Mutations in a minibinder directed at a YchJ-like NTF2-like domain

The binder covers a mixed surface of helices, strands and loops on its target, a YchJ-like middle NTF2-like domain-containing protein from Gammaproteobacteria. Several acidic side chains share this surface with aromatic, aliphatic and small polar ones.

Target sequence: MSVCPCTSGKAFNTCCGRFIFSSKADLQRKPAAKTPEQLMRSRFTAYALGNYGDYLLATWWPLTSQHLSSVELSQKSCEWVRLDVLEKGQKGNDGWVSFCAWYLDENGSEQAMCERSTFKRENGRWYYVDGDVS

Starting design, a helical minibinder of 81 residues: SLLKEIDEFAKKVRESKDVKKDAEEFKKIFKKFKEKVDKKKAKEEIEALERLLKRLEKIHSKYQIRRILRQMIRLMQSVEQ

The predicted pose of the binder on its target:
Amino acid sequence: MSVCPCTSGKAFNTCCGRFIFSSKADLQRKPAAKTPEQLMRSRFTAYALGNYGDYLLATWWPLTSQHLSSVELSQKSCEWVRLDVLEKGQKGNDGWVSFCAWYLDENGSEQAMCERSTFKRENGRWYYVDGDVS
Amino acid sequence: SLLKEIDEFAKKVRESKDVKKDAEEFKKIFKKFKEKVDKKKAKEEIEALERLLKRLEKIHSKYQIRRILRQMIRLMQSVEQ
């Protein structure tokens, strides 16, 4: 039983594996993430595993995802090794998560990408909108 | 023309070995883009490009820099077409 890449400490199938899909045809079949944190963790997992560009686009706010490609998003950009959630919340249909995502650079050194991400809920589904990287 | 300049830059970025240098060059092209476009009609695109540029300045991964540069270029091309 694989541990979830989002480093929640839970098994993949009971964590992010509940939500992610490799084909947009599965969008209505799979349960949607119910909180901004669940969505953010599942998107991190999708990036970490690769081959989940359809999931990334399906959960991305349409205006801020214009001209992104599922093929490009399916490619692993770097070796993501852990995720630290620092702050989270929601108010109505608006949500936020502050986190640091850790990856290995070309030299094998750990680097952090920290971001405050914002989310919107529409028709019962959360979408990643944008974020301020620090 | 600006569209031609943007298209040539897109070709350069696709196989670039120094995407950090390309990111700096993008700023010059984006300045020309902002001066030329109808800001009222392209407001959302300009705002998206500004956010992506800020994000690009904080990213060190070569792959992520190229991905964001390509997205920004496609946004500018969509307005110029």
């Amino acid at each position: 039983m694989s541990v979830c890449p989002c480093t929640s400490g839970k098994a993949f199938n009971t964590c992010c594996g509940r939500f992610i899909f490799s084909s947009k045809a599965d969008l209505q079949r799979k349960p949607a993430a119910k909180t901004p944190e669940q969505l953010m963790r599942s998107r991190f997992t999708a990036y970490a595993l690769g081959n989940y560009g359809d999931y990334l686009l399906a959960t991305w706010w349409p205006l801020t995802s214009q001209h992104l490609s599922s093929v490009e998003l399916s490619q692993k950009s770097c070796e993501w090794v852990r995720l630290d959630v620092l702050e989270k919340g929601q108010k109505g249909n608006d949500g936020w998560v502050s986190f640091c995502a850790w990856y290995l650079d070309e030299n094998g050194s750990e680097q952090a990408m920290c971001e405050r991400s914002t989310f919107k809920r529409e028709n019962g589904r959360w979408y990643y909108v944008d974020g301020d990287v620090s | 023309s600006l569209l031609k300049e943007i298209d040539e830059f897109a070709k350069k970025v696709r196989e670039s070995k120094d995407v950090k240098k390309d990111a700096e060059e993008f700023k010059k092209i984006f300045k020309k883009f902002k001066e030329k476009v109808d800001k009222k009609k392209a407001k959302e695109e300009i705002e998206a490009l500004e956010r992506l540029l800020k994000r690009l300045e904080k990213i060190h991964s070569k792959y992520q820099i190229r991905r964001i540069l390509r997205q920004m270029i496609r946004l500018m091309q969509s307005v110029e077409q």

On the target, the site includes T64, E72 and L73 in helices; W80, Y103, M113, E115 and D130 through V133 in strands; and Q66 through S69, Q75, S77 and E106 in loops. All structures and binding effects described here are computed, and however plausible, they are not measurements. Each trial mutates the baseline, meaning the best design so far, and is compared with it. Mutated positions always belong to the binder.

Trial 1. R55->I in helix 3 and Y63->R in helix 4 are together predicted to destabilize the complex. One trades a positive charge for a branched hydrocarbon, and the other puts a charge in place of an aromatic ring. Neither the starting design nor the variant can be placed reliably on the target, so contacts cannot explain the result.

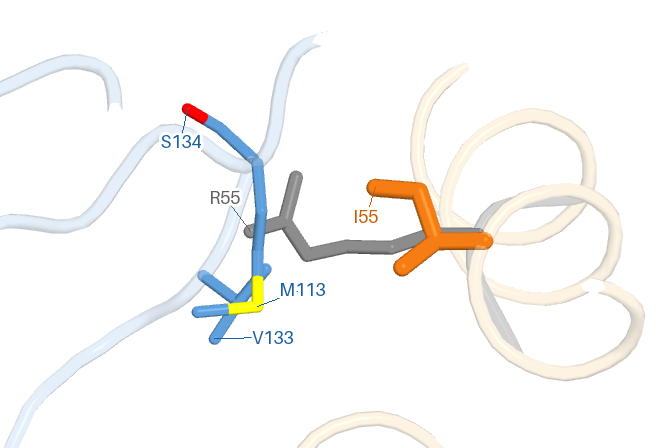
R55->I with the old binder laid onto the new pose, showing the old side chain in gray, the new one in orange and target M113, V133 and S134 in blue. Throughout, dashed lines are the polar contacts of just the one model drawn; the text goes by what most predictions agree on, which may be fewer bonds.

Trial 2. With R55->L in helix 3 and Q71->W in helix 4, the modelled interaction gets weaker. Both mutations replace polar side chains with hydrophobic ones, which generally need a matching nonpolar surface. The binding geometry remains uncertain, and their separate effects are unknown.

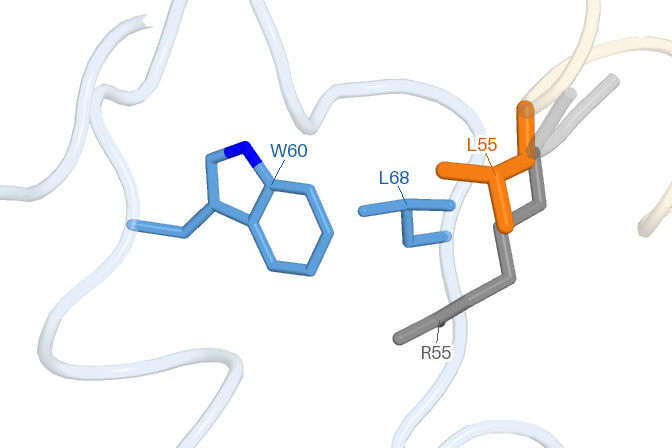
R55->L with target W60 and L68, the old binder superposed on the new pose.

Trial 3. Q64->R, in helix 4, weakens the modelled interaction. A neutral amide becomes a longer, positively charged group. Although the site contains acidic residues, no dependable partner can be assigned to either side chain.

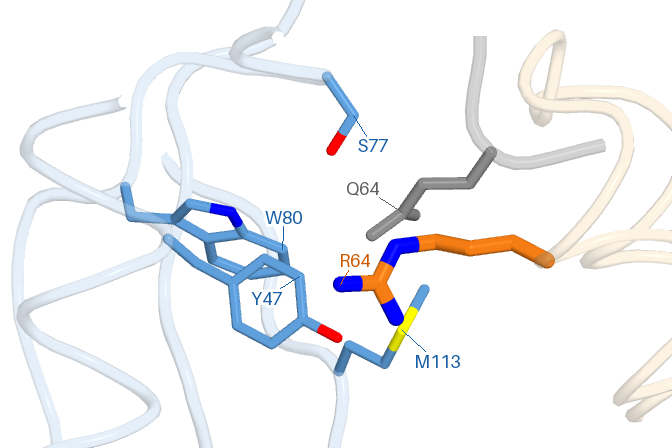
Q64->R with target Y47, S77, W80 and M113.

Trial 4. The helix 4 mutation R67->W is predicted to destabilize the complex. Tryptophan offers a broad, rigid ring but lacks the charge and flexibility of arginine. With the binder's placement unresolved before and after, it is unclear which difference matters.

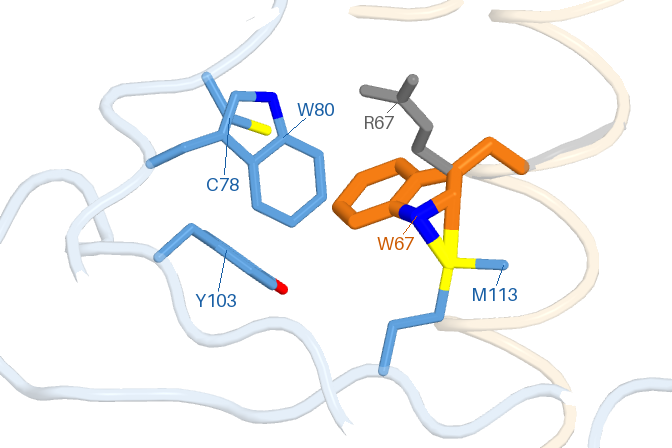
R67->W with target C78, W80, Y103 and M113, the old binder overlaid on the new pose.

Trial 5. R70->K and L75->A, both in helix 4, leave the modelled interaction essentially unchanged. The first keeps a positive charge, while the second trims a hydrophobic side chain to a methyl group. The original residues have no reliable contacts for comparison, and neither replacement touches the target consistently. The pair is not kept.

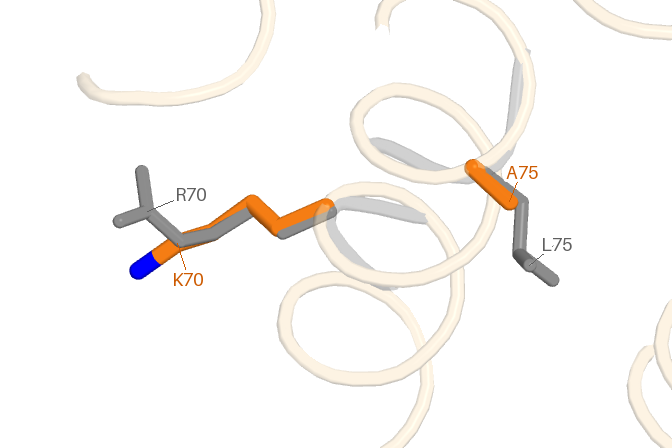
R70->K and L75->A, the old binder laid onto the new pose, with no target residue near enough to draw.

Trial 6. After Q64->M, the modelled interaction gets weaker. Methionine is flexible and close to glutamine in size, but it gives up the amide's hydrogen bonding. That loss could matter, although neither model fixes the interface well enough to show it.

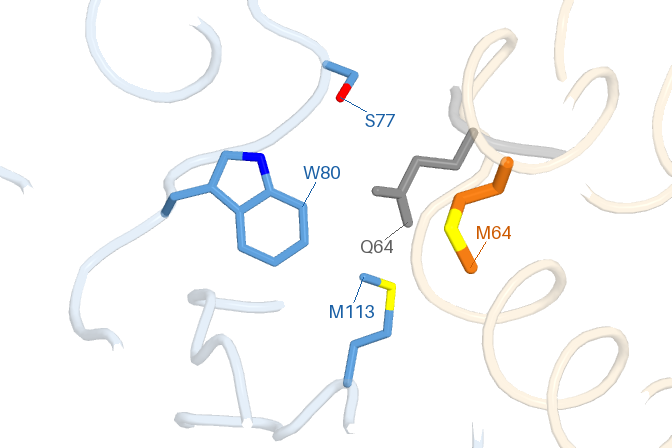
Q64->M with target S77, W80 and M113.

Trial 7. Combining K58->R in helix 3 with L75->P in helix 4 is predicted to destabilize the complex. No trustworthy contacts are available. The first change conserves charge, whereas proline lacks the backbone NH that a helix uses for hydrogen bonding. Distortion of helix 4 is therefore possible, but the trial does not separate the mutations.

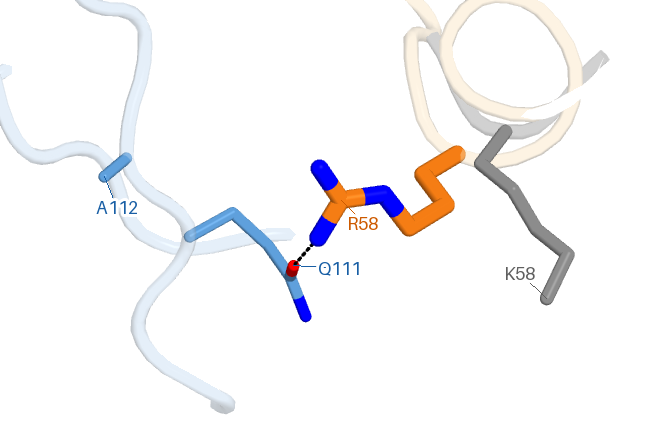
K58->R with target Q111 and A112, the old binder superposed on the new pose.

Trial 8. Q64->I and R70->Y together make the modelled interaction weaker. Helix 4 loses an amide and a positive charge while gaining a beta-branched side chain and an aromatic ring. The added nonpolar surface does not settle the binder into a defined position, and the cost cannot be assigned to either change.

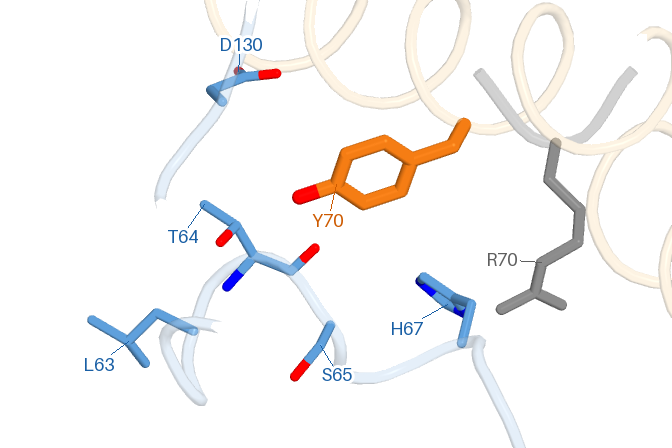
R70->Y with target L63, T64, S65, H67 and D130, the old binder overlaid on the new pose.

Trial 9. R55->L, now paired with Q71->R, is predicted to destabilize the complex. Net charge is preserved, with an arginine removed from helix 3 and another added to helix 4. Every pair that removes R55 has fared worse, which suggests that this arginine is useful, though the accompanying mutations and uncertain geometry leave the question open.

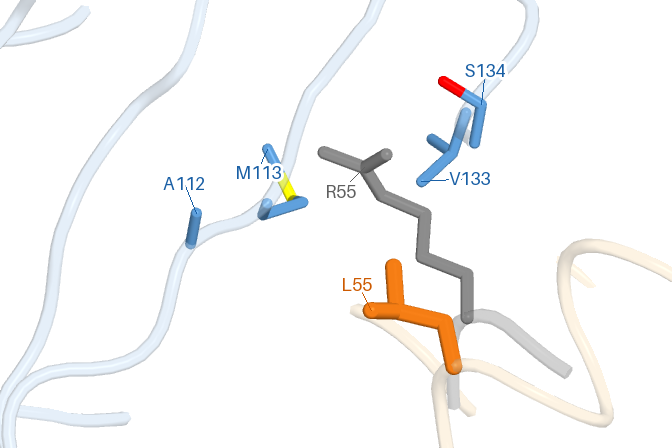
R55->L with target A112, M113, V133 and S134, the old binder laid onto the new pose.

Trial 10. Q64->L gives a weaker modelled interaction, again without interpretable contacts. Arginine, methionine and leucine all suit helices, yet each alone does worse than glutamine here. The position may prefer a neutral polar side chain, an inference also consistent with the pair containing isoleucine.

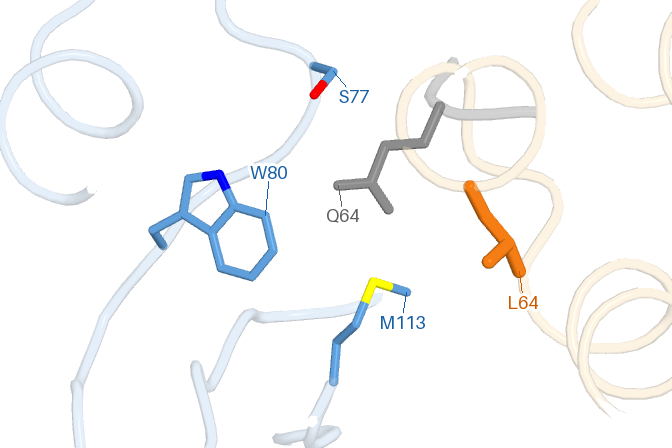
Q64->L with target S77, W80 and M113.

Trial 11. On its own, K58->I is predicted to destabilize the complex. Helix 3 exchanges a long, flexible, charged side chain for a shorter hydrophobic one that branches near the backbone. The binding arrangement is too uncertain to supply a reason, and the starting design remains the baseline.

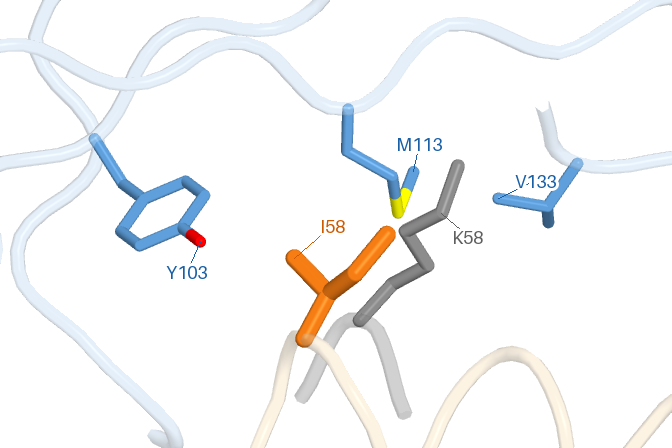
K58->I with target Y103, M113 and V133, the old binder superposed on the new pose.

Trial 12. With Y63->S and R70->N in helix 4, the modelled interaction gets stronger. The binder, previously without a reliable placement, now has a defined one. Its S63 rests against target S77 and hydrogen bonds to that loop residue's backbone, while its N70 only grazes target E72. A small hydroxyl side chain may let the helix approach the loop more closely than tyrosine or arginine would. Removing R70 could also contribute, since neither mutation is tested alone. Both are carried into the new baseline.

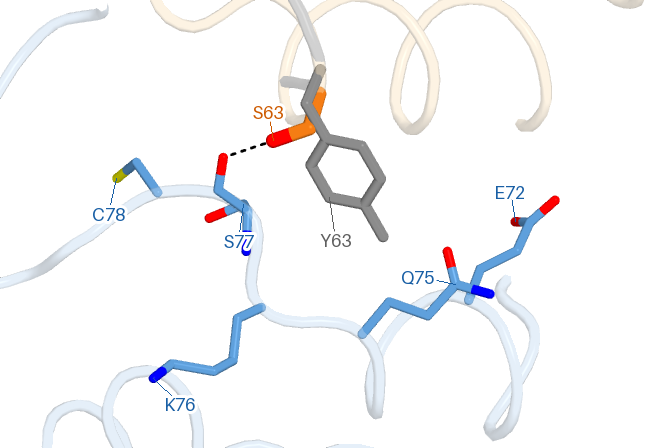
Y63->S with target E72, Q75, K76, S77 and C78.

Trial 13. R74->N, in helix 4, is predicted to destabilize the complex severely. In the baseline, R74 forms a salt bridge with target E72, lies against target H67 and hydrogen bonds to the H67 backbone. With asparagine, the binder no longer has a dependable position. The short, neutral amide probably cannot replace a side chain that spans both the loop and the acidic residue, and R74 is retained.

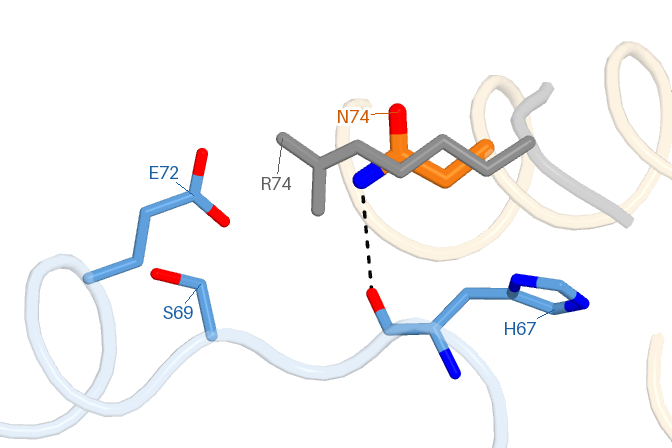
R74->N with target H67, S69 and E72.

Trial 14. A48->L, in helix 3, makes the modelled interaction much stronger. Alanine has no persistent contact with the target, whereas leucine reaches target T64 and packs against it. On helix 4, binder L75 also gains contact with target Q66. The larger hydrophobic side chain plausibly fills space beside the threonine and helps seat both helices along this stretch of the target. L48 joins S63 and N70 in the baseline.

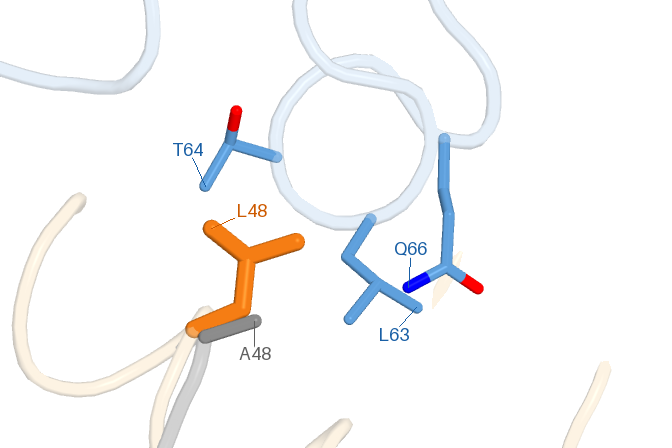
A48->L with target L63, T64 and Q66.

Trial 15. Following Q71->T, the modelled interaction gets far weaker. Binder Q71 hydrogen bonds to the backbone of target T64 and Q66 and leans on target L68, but the threonine variant cannot be positioned with confidence. Threonine is also polar, yet probably too short to reach the same backbone groups. A need for glutamine's particular length and amide would also fit the earlier tryptophan and arginine variants, although both included R55->L.

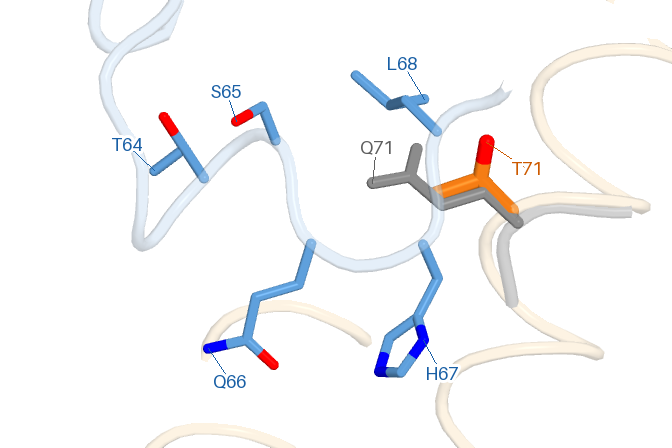
Q71->T with target T64, S65, Q66, H67 and L68.

Trial 16. R74->T is predicted to destabilize the complex. Threonine still touches target H67 but loses the hydrogen bond to its backbone and the salt bridge with target E72. Elsewhere, binder N70 gains a hydrogen bond to E72, and binder L75 loses contact with target Q66. The new bond apparently does not make up for arginine's reach and charge. The penalty is smaller than for R74->N, but the baselines differ, so threonine and asparagine cannot be ranked directly.

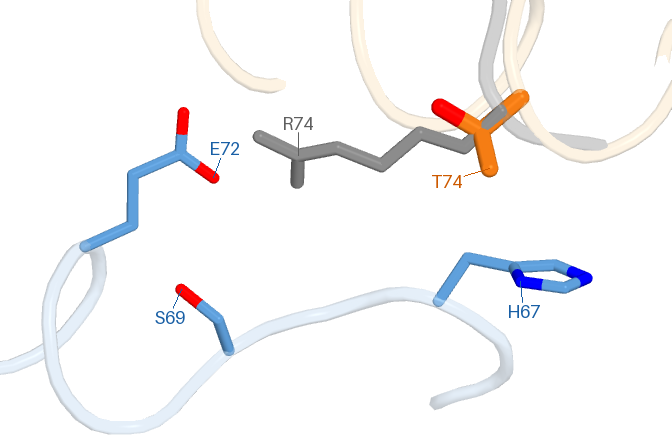
R74->T with target H67, S69 and E72.

Trial 17. K58->V weakens the modelled interaction. Lysine and valine both sit against target V133, so the contacts do not account for the difference. Like isoleucine at this position, valine removes a positive charge facing a fairly acidic site and adds beta branching within a helix. Either feature might contribute, and K58 is retained.

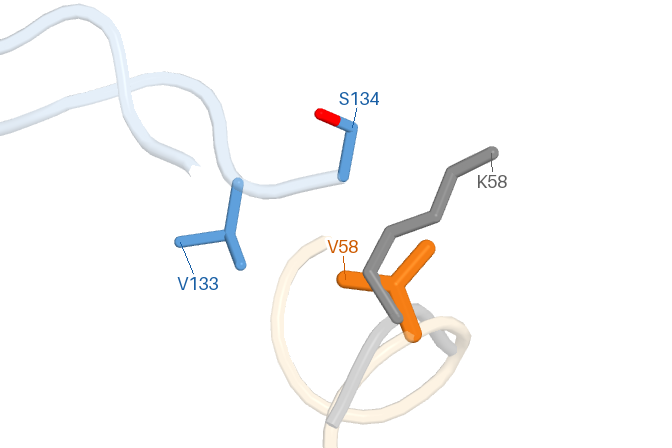
K58->V with target V133 and S134.

The best design overall is the baseline established in trial 14, carrying A48->L, Y63->S and R70->N. Its modelled interaction is far stronger than that of the starting design, and its interface is predicted with confidence.

Final sequence: SLLKEIDEFAKKVRESKDVKKDAEEFKKIFKKFKEKVDKKKAKEEIELLERLLKRLEKIHSKSQIRRILNQMIRLMQSVEQ

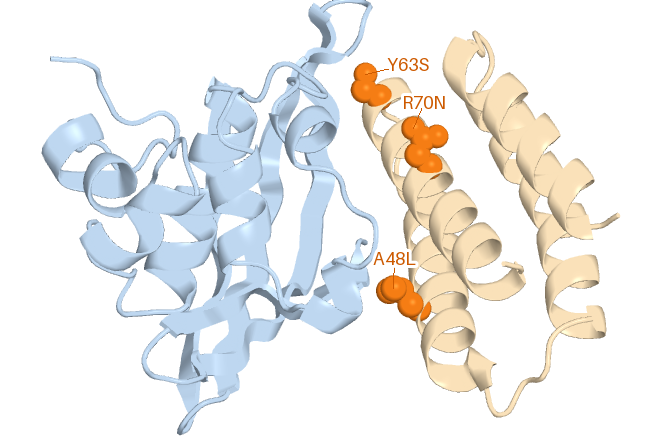
The whole final complex, with the target in pale blue, the binder in pale orange and the side chains that differ from the start as orange spheres.

The predictions favor a binder that meets this target with helices 3 and 4. On helix 3, they favor leucine over alanine at position 48, against target T64, followed by long basic side chains facing the target's strands. Binder R51 forms salt bridges with target D130 and D132. Binder R55 pairs with target E115, hydrogen bonds to the backbone of target G131 and, like binder K58, rests on target V133.

On helix 4, the predictions favor polar side chains of the right length to reach the target's backbone. The clearest cases are Q71, for target T64 and Q66, and R74, which reaches target H67 while pairing with target E72. Serine at 63 suits target S77, although its benefit is seen only together with N70. Binder R67 bonds to the backbone of target Q75 and lies against target L73, and binder Q64 meets target W80. Binder L75 covers target Q66 and H67, binder K62 pairs with target E106, and binder S78 hydrogen bonds to target H67. The roles of R51, K62 and S78 rest on modelled contacts alone.

The predictions disfavor shortening Q71 or R74, placing isoleucine or valine at 58, placing tryptophan at 67, and exchanging Q64 for arginine or a hydrophobic residue. Removing R55 and introducing proline at 75 also look unfavorable, though only paired mutations test them. Overall, the models favor added hydrophobic bulk where a small residue falls short of the target, while keeping the charged and amide side chains that reach its acidic groups and exposed backbone.